The target, a DUF4440 domain-containing protein from an unclassified Pedobacter (possibly a single domain of it): MNREEDKQEAVKVVDQFYDRVAEGKYEAVDALFSSEFWKVTSKEKLHNLLIKKKEKLGKLNTKLLAKWETKRIESSNPSSNYALLYDNKYDKFEAKESFRLVMEKNQIKIIAFNINSDAFLQ

The starting nanobody: QVQLQESGGGLVQAGGSLRLSCAASGYTFSAFIMGWYRQAPGKEREFVAAISWSGRTKYADSVKGRFTISRDNAKNTVYLQMNSLKPEDTAVYYCAANGQNVGGEEYWGQGTQVTVSS

This is the structural model for those sequences.
Amino acid sequence: MNREEDKQEAVKVVDQFYDRVAEGKYEAVDALFSSEFWKVTSKEKLHNLLIKKKEKLGKLNTKLLAKWETKRIESSNPSSNYALLYDNKYDKFEAKESFRLVMEKNQIKIIAFNINSDAFLQ
Amino acid sequence: QVQLQESGGGLVQAGGSLRLSCAASGYTFSAFIMGWYRQAPGKEREFVAAISWSGRTKYADSVKGRFTISRDNAKNTVYLQMNSLKPEDTAVYYCAANGQNVGGEEYWGQGTQVTVSS
């Protein structure tokens, strides 16, 4: 559990997420998400959340990985799981943003994304 | 993943008080907006109260001034203090972690019954 190498690999995926969101490259953002994610979430739902996030929070100024956890399951069907929590500062508000990721066909993919910010209670 | 367990429900006379607790387990509790919802027989589940990680709150109009949501991040627990209870507050109360999310990460407790008798 909690291997530094695994955390570093997951962080690279989340960095791509933030970069692509900042550039408005939504098709490229879609590619970071797992097939399991798409079973429960539409592209429209993801894009609407990202648009709302930009509108409510503004531009991302600082991101800080505040907590992380990784777990490898060694079995006949091995799996890798990643949880990352970011403390982010935006133009208008702060937000806590969490990612769950999994290894899918030798690529780390996002399976869930959550935003907790006062901006969504106003 | 987050697991939620409610407690504190029961039978109370109108005008009385109850305090509901929601114990959360999970690494990312602070990443969720926590809330209370309720469902009365024959009605749809309705929003009661929500609290952000920083402690900002929102209430349904029907409970403002009577109910208070709070959180204790050290104990991973959310509370709903219910005062001046009315028969129309009778419902199953659910704790939820269901802020702004994608990927189906919406977590609910099993519910606790609150019954307010006249």
């Amino acid at each position: 559990m909690n291997r530094e190498e695994d955390k570093q690999e997951a962080v690279k995926v989340v960095d791509q997420f933030y970069d692509r969101v900042a550039e408005g490259k939504y098709e490229a953002v879609d590619a970071l998400f797992s097939s399991e994610f798409w079973k429960v979430t539409s592209k429209e739902k993801l894009h609407n959340l990202l648009i709302k996030k930009k509108e409510k929070l503004g531009k991302l100024n600082t991101k800080l990985l505040a907590k992380w956890e990784t777990k490898r399951i060694e079995s006949s069907n091995p799996s890798s799981n990643y949880a990352l929590l970011y403390d982010n500062k935006y133009d208008k508000f702060e937000a806590k943003e969490s990612f769950r990721l999994v290894m899918e066909k030798n690529q780390i993919k996002i399976i869930a994304f959550n935003i907790n910010s006062d901006a969504f209670l106003q | 993943q987050v697991q939620l367990q409610e407690s504190g429900g029961g039978l109370v006379q109108a005008g009385g008080s109850l305090r509901l607790s929601c114990a959360a387990s999970g690494y990312t509790f602070s990443a969720f907006i926590m809330g209370w919802y309720r469902q009365a027989p024959g009605k749809e589940r309705e929003f009661v109260a929500a609290i952000s990680w920083s402690g900002r709150t929102k209430y349904a109009d029907s409970v403002k001034g009577r109910f208070t949501i709070s959180r204790d991040n050290a104990k991973n627990t959310v509370y709903l203090q219910m005062n001046s209870l009315k028969p129309e507050d009778t419902a199953v109360y659910y704790c939820a972690a269901n802020g702004q999310n994608v990927g189906g990460e919406e977590y609910w407790g099993q519910g606790t019954q609150v019954t307010v008798s006249s």

The site spans strands and helices of the target. The nanobody's CDR1 lies against target N114 and N116, while CDR2 meets D118 and L121. CDR3 pairs its backbone with target F113 and I115 and reaches a largely hydrophobic patch around F37, L46 and L49. Residues are numbered sequentially along each chain, not by an antibody scheme.

All structures and binding outcomes here are computed predictions, with no assay behind them. Each design adds substitutions to the best one so far, called the template, and is compared with it.

## Design 1: CDR2 and CDR3

With R56Y and E105D, predicted affinity increases. Y56 packs against target D118 and L121 as the arginine did, and adds packing and a hydrogen bond with Q122. The shorter D105 keeps the salt bridge to target R100 but loses packing there and on A112. Tyrosine's broad ring and polar tip plausibly suit its mixed surroundings, although the two substitutions are not tested separately. This design becomes the template.

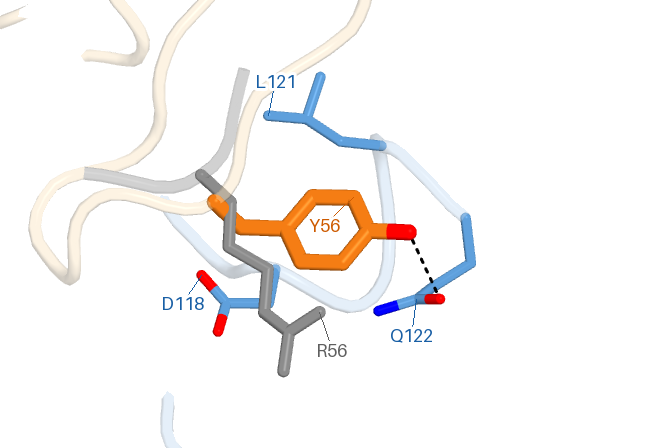
R56Y beside target D118, L121 and Q122, with the old side chain in gray, the new one in orange and target residues in blue. Each close-up shows one of several predicted models, with close polar atoms joined by dashes; the text follows the consensus of the predictions, so the two can differ.

## Design 2: Branched residues in CDR1

S30V and F32I leave predicted binding about the same. Position 30 trades packing on target K96 for L85, and I32 touches N114 as phenylalanine did. Both still hydrogen-bond to target N116 through their backbones, which may explain the tolerance. The template stays.

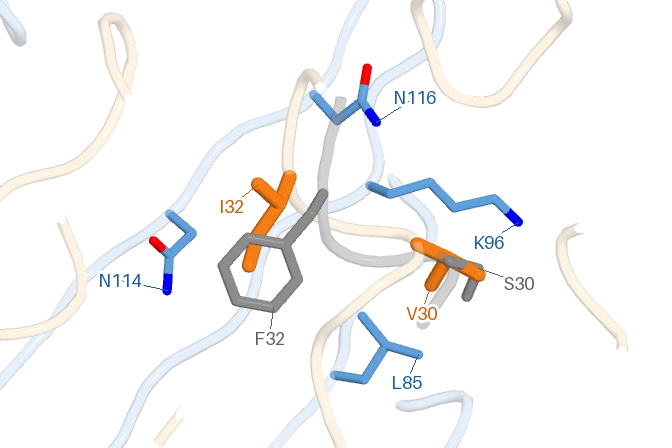
S30V and F32I with target L85, K96, N114 and N116.

## Design 3: Positions 56 and 103

Predicted binding is much weaker with Y56T and G103E, and the model cannot place the nanobody reliably. Threonine probably cannot cover target D118, L121 and Q122 as tyrosine does. Glutamate also adds bulk and charge where a glycine backbone bonded to target T41. Either could be responsible, and neither is kept.

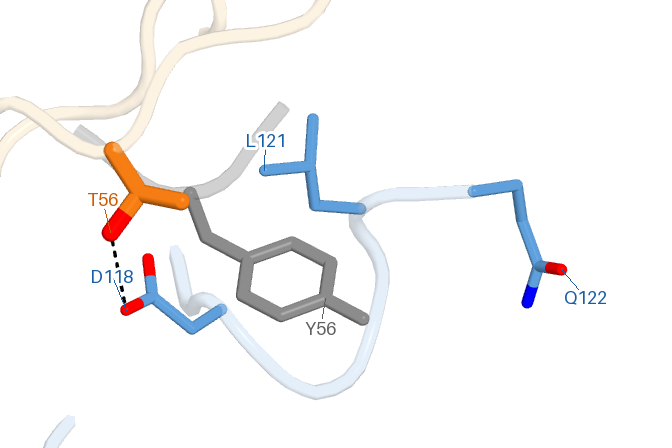
Y56T near target D118, L121 and Q122.

## Design 4: Positions 53 and 102

Combining W53E with V102M decreases predicted affinity. E53 still touches target K96 but loses the backbone hydrogen bond to N116. M102 stays in the hydrophobic patch and keeps its backbone pairing with target F113, yet no longer packs against that residue or T41. A flexible methionine may fit less snugly than valine. The template is unchanged.

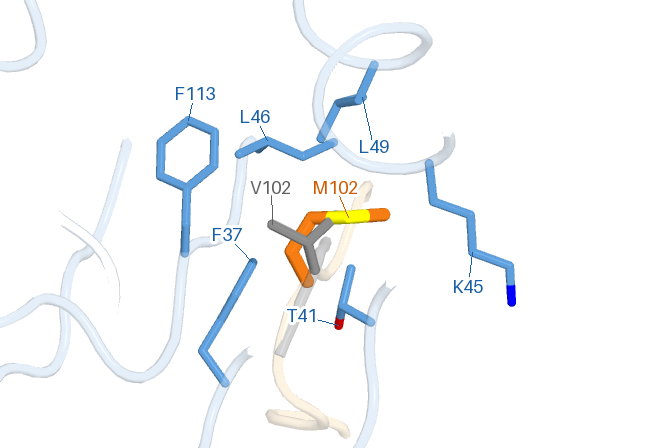
V102M among target F37, T41, K45, L46, L49 and F113.

## Design 5: Larger residues in CDR3

G99I and Q100W give weaker predicted binding. I99 finds no lasting contact. W100 keeps the backbone pairing with target I115 and adds L121 to its packing on F120, but gives up glutamine's hydrogen bond to K52. Binder S30 and F32 also lose their bonds to target N116, though I33 gains one, so the added bulk may disturb CDR1. Both substitutions are dropped.

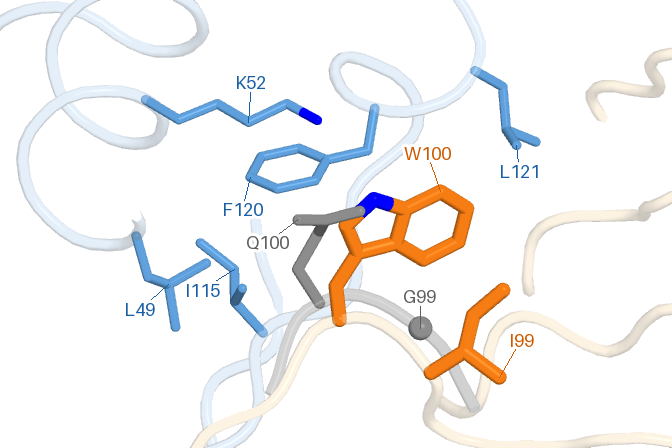
Q100W and G99I with target L49, K52, I115, F120 and L121.

## Design 6: Positions 32, 33 and 52

With F32L, I33S and S52K, predicted affinity decreases sharply, and no dependable pose emerges. Serine removes much of the hydrophobic surface that I33 laid against target N116 and L121. Lysine could complement target D118 in charge, but may be too long to replace the short hydrogen bond from S52. The template holds.

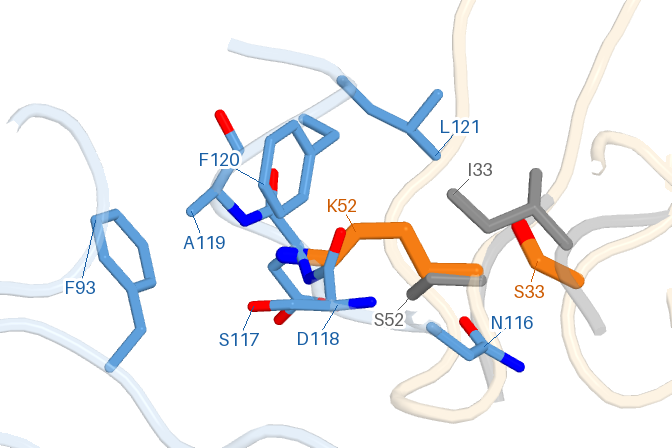
I33S and S52K, laid onto the template's pose, with target F93 and N116 through L121.

## Design 7: Positions 52 and 100

The pair S52F and Q100K makes predicted binding far weaker, leaving the pose uncertain. Phenylalanine has no hydroxyl to offer target D118. Lysine puts a positive charge where glutamine hydrogen-bonded to target K52, which could be repulsive. Neither carries forward.

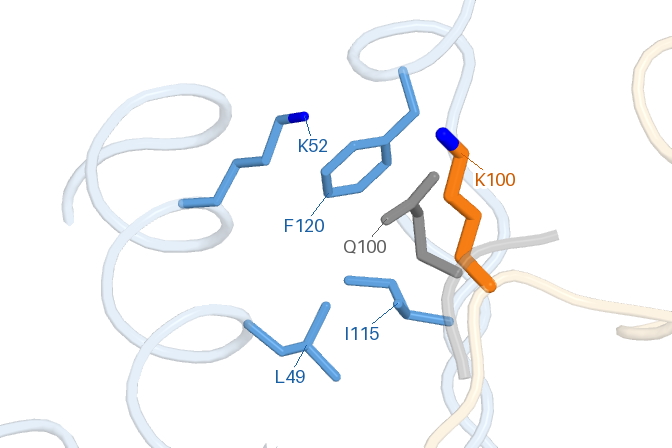
Q100K near target L49, K52, I115 and F120.

## Design 8: Positions 56 and 101

Predicted affinity decreases with Y56R and N101L. The restored arginine packs on target D118 and L121 but misses Q122. L101 touches target N114 much as asparagine did, while its neighbor V102 loses packing on target F113. This fits a benefit from tyrosine reaching Q122, although N101L may contribute. The template keeps Y56 and N101.

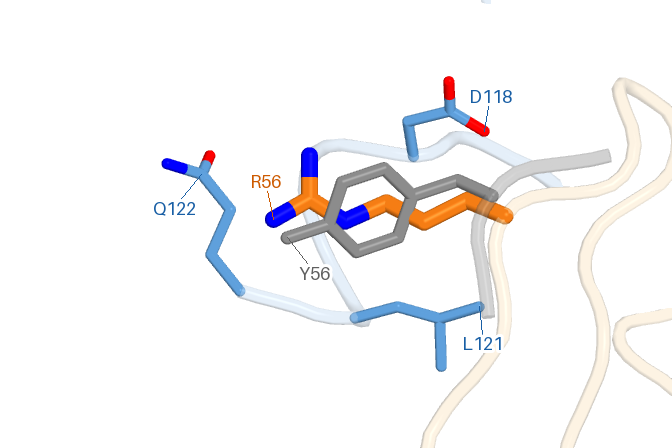
Y56R with target D118, L121 and Q122.

## Design 9: Positions 33, 51 and 54

I33L, I51V and S54D together bring a large decrease in predicted affinity, with no trustworthy pose. The first two are conservative changes, at a position that packs on target N116 and L121 and at one that only grazes L121. S54D is the likelier culprit, since it replaces a hydrogen-bond donor to target D118 with a like charge. The design is set aside.

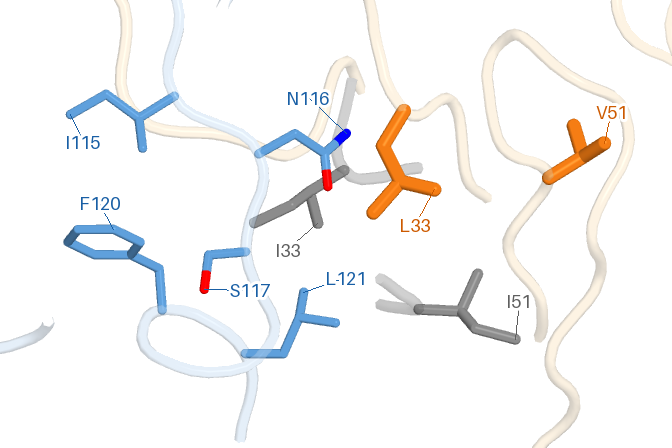
I33L and I51V with target I115, N116, S117, F120 and L121.

## Design 10: Three changes in CDR3

With G99A, V102T and D105R, predicted binding is much stronger. CDR3 settles into a different arrangement. T102 leaves the hydrophobic patch and takes over Q100's backbone pairing with target I115 and its packing on F120. G104 now makes the backbone bonds to target F113 and T41, and binder N98 hydrogen-bonds to target N114.

R105 packs on target V40 in place of the old salt bridge to R100, while A99 has no stable contact. The loop seems to slide by about two residues along the target strand, and that new fit may matter more than any single side chain. All three substitutions enter the template.

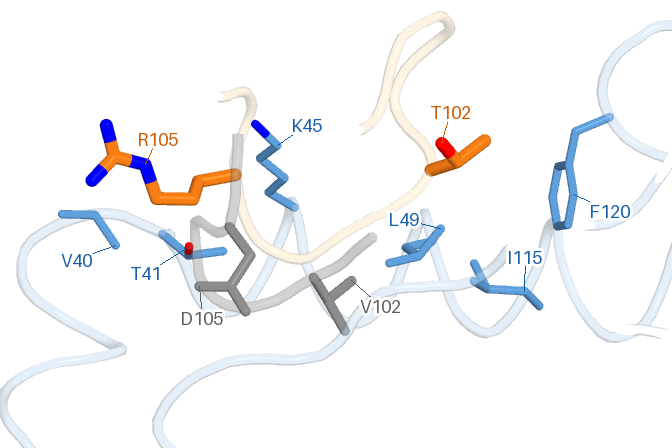
V102T and D105R, with the old binder laid onto the new pose, near target V40, T41, K45, L49, I115 and F120.

## Design 11: Positions 27, 104 and 105

Y27W, G104A and R105Y greatly decrease predicted affinity. W27 spreads over target K67 to E69 and A83 to L85, hydrogen-bonding to E69, and Y105 keeps the contact with V40. A104, however, loses the backbone pairing with target F113. Even a methyl group may interfere there, at a cost the extra packing does not repay. The template stands.

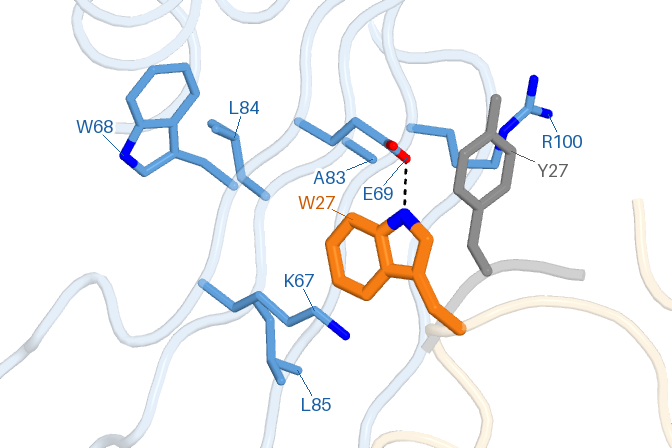
Y27W with target K67, W68, E69, A83, L84, L85 and R100.

## Design 12: Two changes in CDR2

Predicted binding is far weaker for I51P with Y56L, and the model settles on no clear pose. Leucine lacks the hydroxyl for a bond to target Q122. I51 hardly meets the target, but proline could distort the backbone leading into S52. Both are discarded.

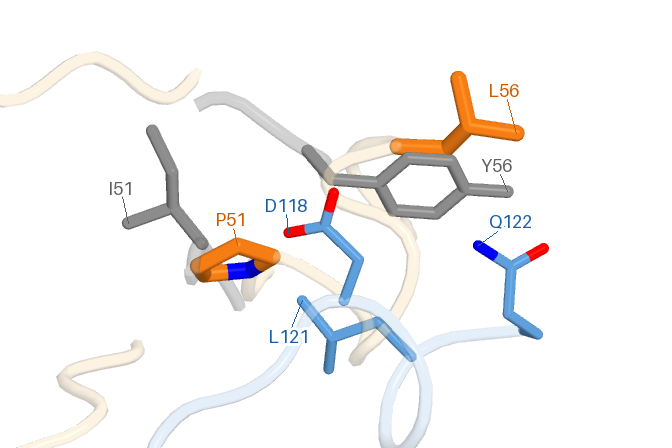
Y56L and I51P, laid onto the template's pose, with target D118, L121 and Q122.

## Design 13: Smaller side chains

F32L, S52G and Y56V cause a steep decrease in predicted affinity, without a reliable pose. Glycine removes the hydroxyl that bonded to target D118, and valine is probably too short to span L121 and Q122. The effect of F32L, beside target N114, cannot be separated from these. The template remains.

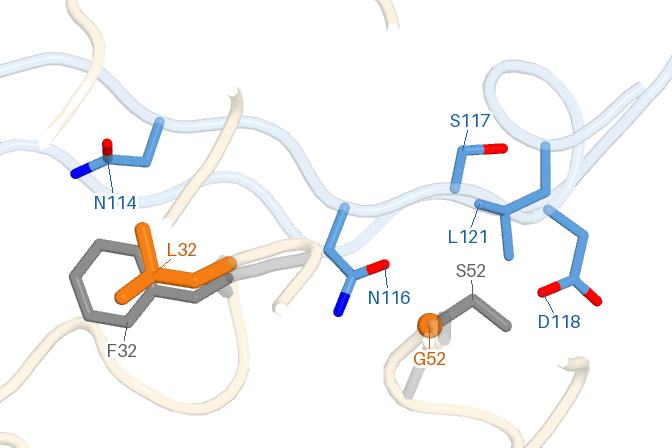
F32L and S52G with target N114, N116, S117, D118 and L121.

## Design 14: Positions 56 and 104

With Y56S and G104P, predicted binding is much weaker. S56 hydrogen-bonds to target D118 but loses L121 and Q122. P104 packs on target F37, T41 and L49, yet has no backbone NH to donate, and the pairing with F113 disappears. T102 loses its pairing with target I115 too, suggesting that the loop comes loose from the strand. Neither substitution is retained.

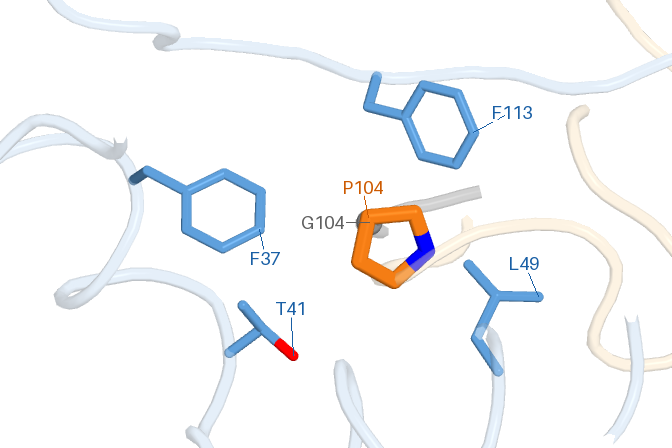
G104P beside target F37, T41, L49 and F113.

## Design 15: Positions 31, 32 and 102

Predicted affinity decreases greatly with A31N, F32Y and T102Y, and the pose shifts. N31 gains hydrogen bonds to target S98, N114 and N116, and Y32 keeps phenylalanine's contacts. Y102 moves to target L49 and K52, abandoning F120 and the backbone pairing with I115. The large ring may not fit where threonine sat. The template does not change.

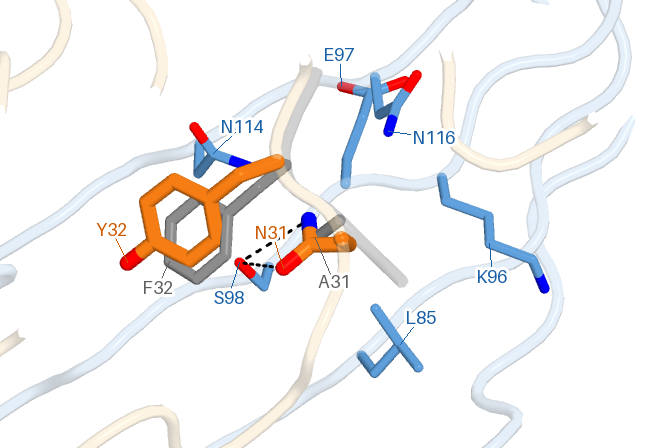
A31N and F32Y with target L85, K96, E97, S98, N114 and N116.

## Design 16: Neighbors in CDR1

F32Y with I33L increases predicted affinity. Both keep their predecessors' partners: target N114 and N116 for Y32, and N116 and L121 for L33. Nearby, binder W53 gains a hydrogen bond to the backbone of target N116, while binder A50 loses contact with L121. A subtle repacking may be responsible, though the contacts do not settle it. This is the new template.

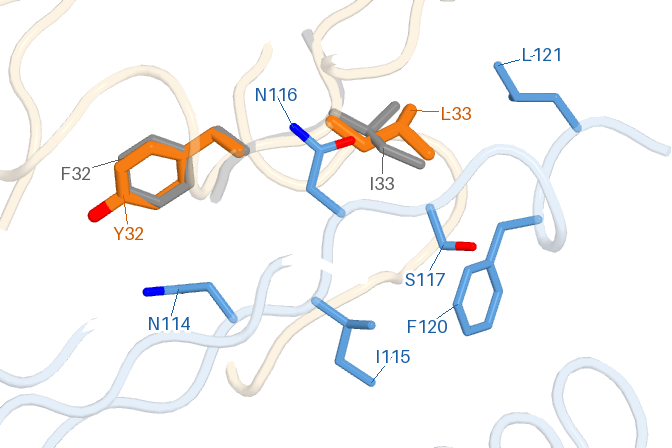
I33L and F32Y with target N114 through S117, F120 and L121.

## Design 17: Positions 32 and 51

Y32F and I51V leave predicted affinity essentially unchanged. F32 has the same contacts as tyrosine, and V51 remains at the fringe of target L121. W53's new bond disappears without an evident cost. This suggests that L33 matters more than the hydroxyl of Y32, and it strengthens the suspicion of S54D in design 9. The template is kept.

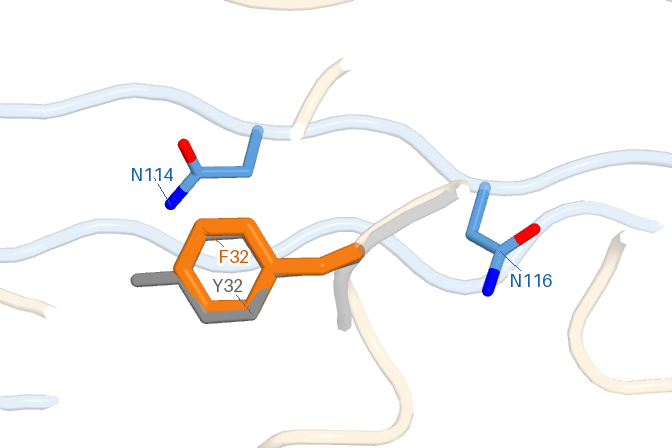
Y32F beside target N114 and N116.

## Design 18: Positions 30 and 32

Predicted binding holds steady with S30T and Y32F. T30 packs on target K96 as serine did, and both positions keep their backbone bonds to N116. W53 again loses its extra bond, so that bond appears dispensable. The template stays as it is.

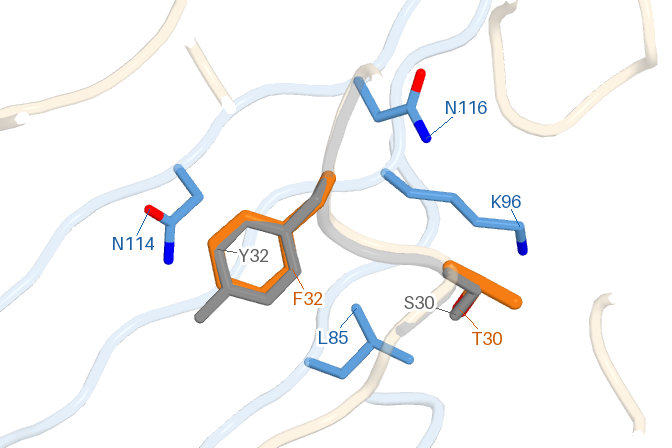
S30T and Y32F with target L85, K96, N114 and N116.

## Design 19: Positions 32 and 52

Y32F and S52D make predicted binding far weaker, and the nanobody adopts a different pose. F32 moves to target R100, while D52 leaves target D118 and only brushes K96 and N116. Since Y32F was tolerated in designs 17 and 18, the likely cause is repulsion between the two aspartates. The design is not adopted.

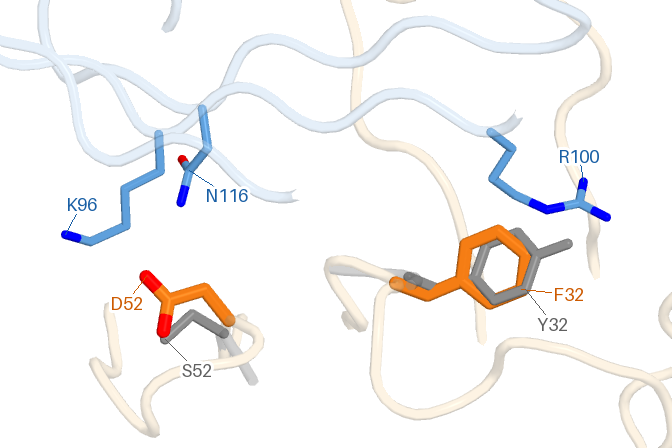
S52D and Y32F, with the old binder laid onto the new pose, near target K96, R100 and N116.

## What the target favors

The best design overall is design 16: QVQLQESGGGLVQAGGSLRLSCAASGYTFSAYLMGWYRQAPGKEREFVAAISWSGYTKYADSVKGRFTISRDNAKNTVYLQMNSLKPEDTAVYYCAANAQNTGGREYWGQGTQVTVSS

It differs from the start by F32Y, I33L, R56Y, G99A, V102T and E105R. Its predicted binding is much stronger, and its interface is modelled with confidence.

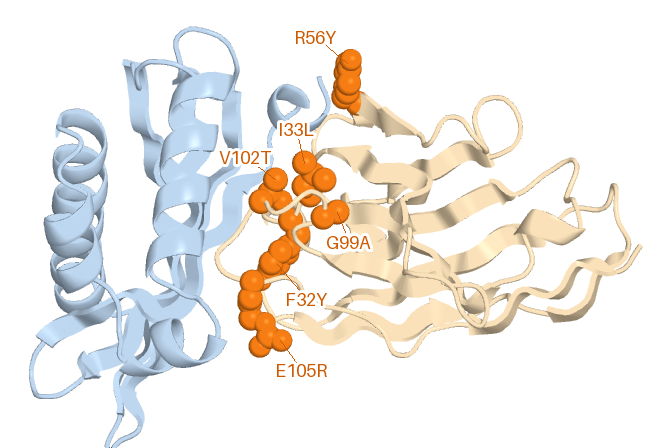
The whole final complex, with the target in pale blue, the binder in pale orange and side chains that differ from the start as orange spheres.

The predictions favor a CDR3 that pairs its backbone with the target strand, through T102 at target I115 and G104 at target F113. That argues for a compact residue at 102 and glycine at 104. Around this pairing, binder N98 bonds to target N114, R105 packs on V40, and E106 forms a salt bridge with K45.

In CDR2, they favor small hydrogen-bond donors, the serines at 52 and 54, facing target D118. Tyrosine is preferred at 56, where it covers target L121 and bonds to Q122, and W53 packs on K96 and N116. In CDR1, position 33 suits a hydrophobic residue such as leucine against target N116 and L121. Positions 30 and 32 are more forgiving, probably because their bonds to N116 come from the backbone.

Most substitutions were tried in combination, so these preferences are inferences. The predictions argue against negative charge facing target D118, smaller residues at binder position 56, and bulk or proline that buys extra packing at the expense of CDR3's backbone pairing.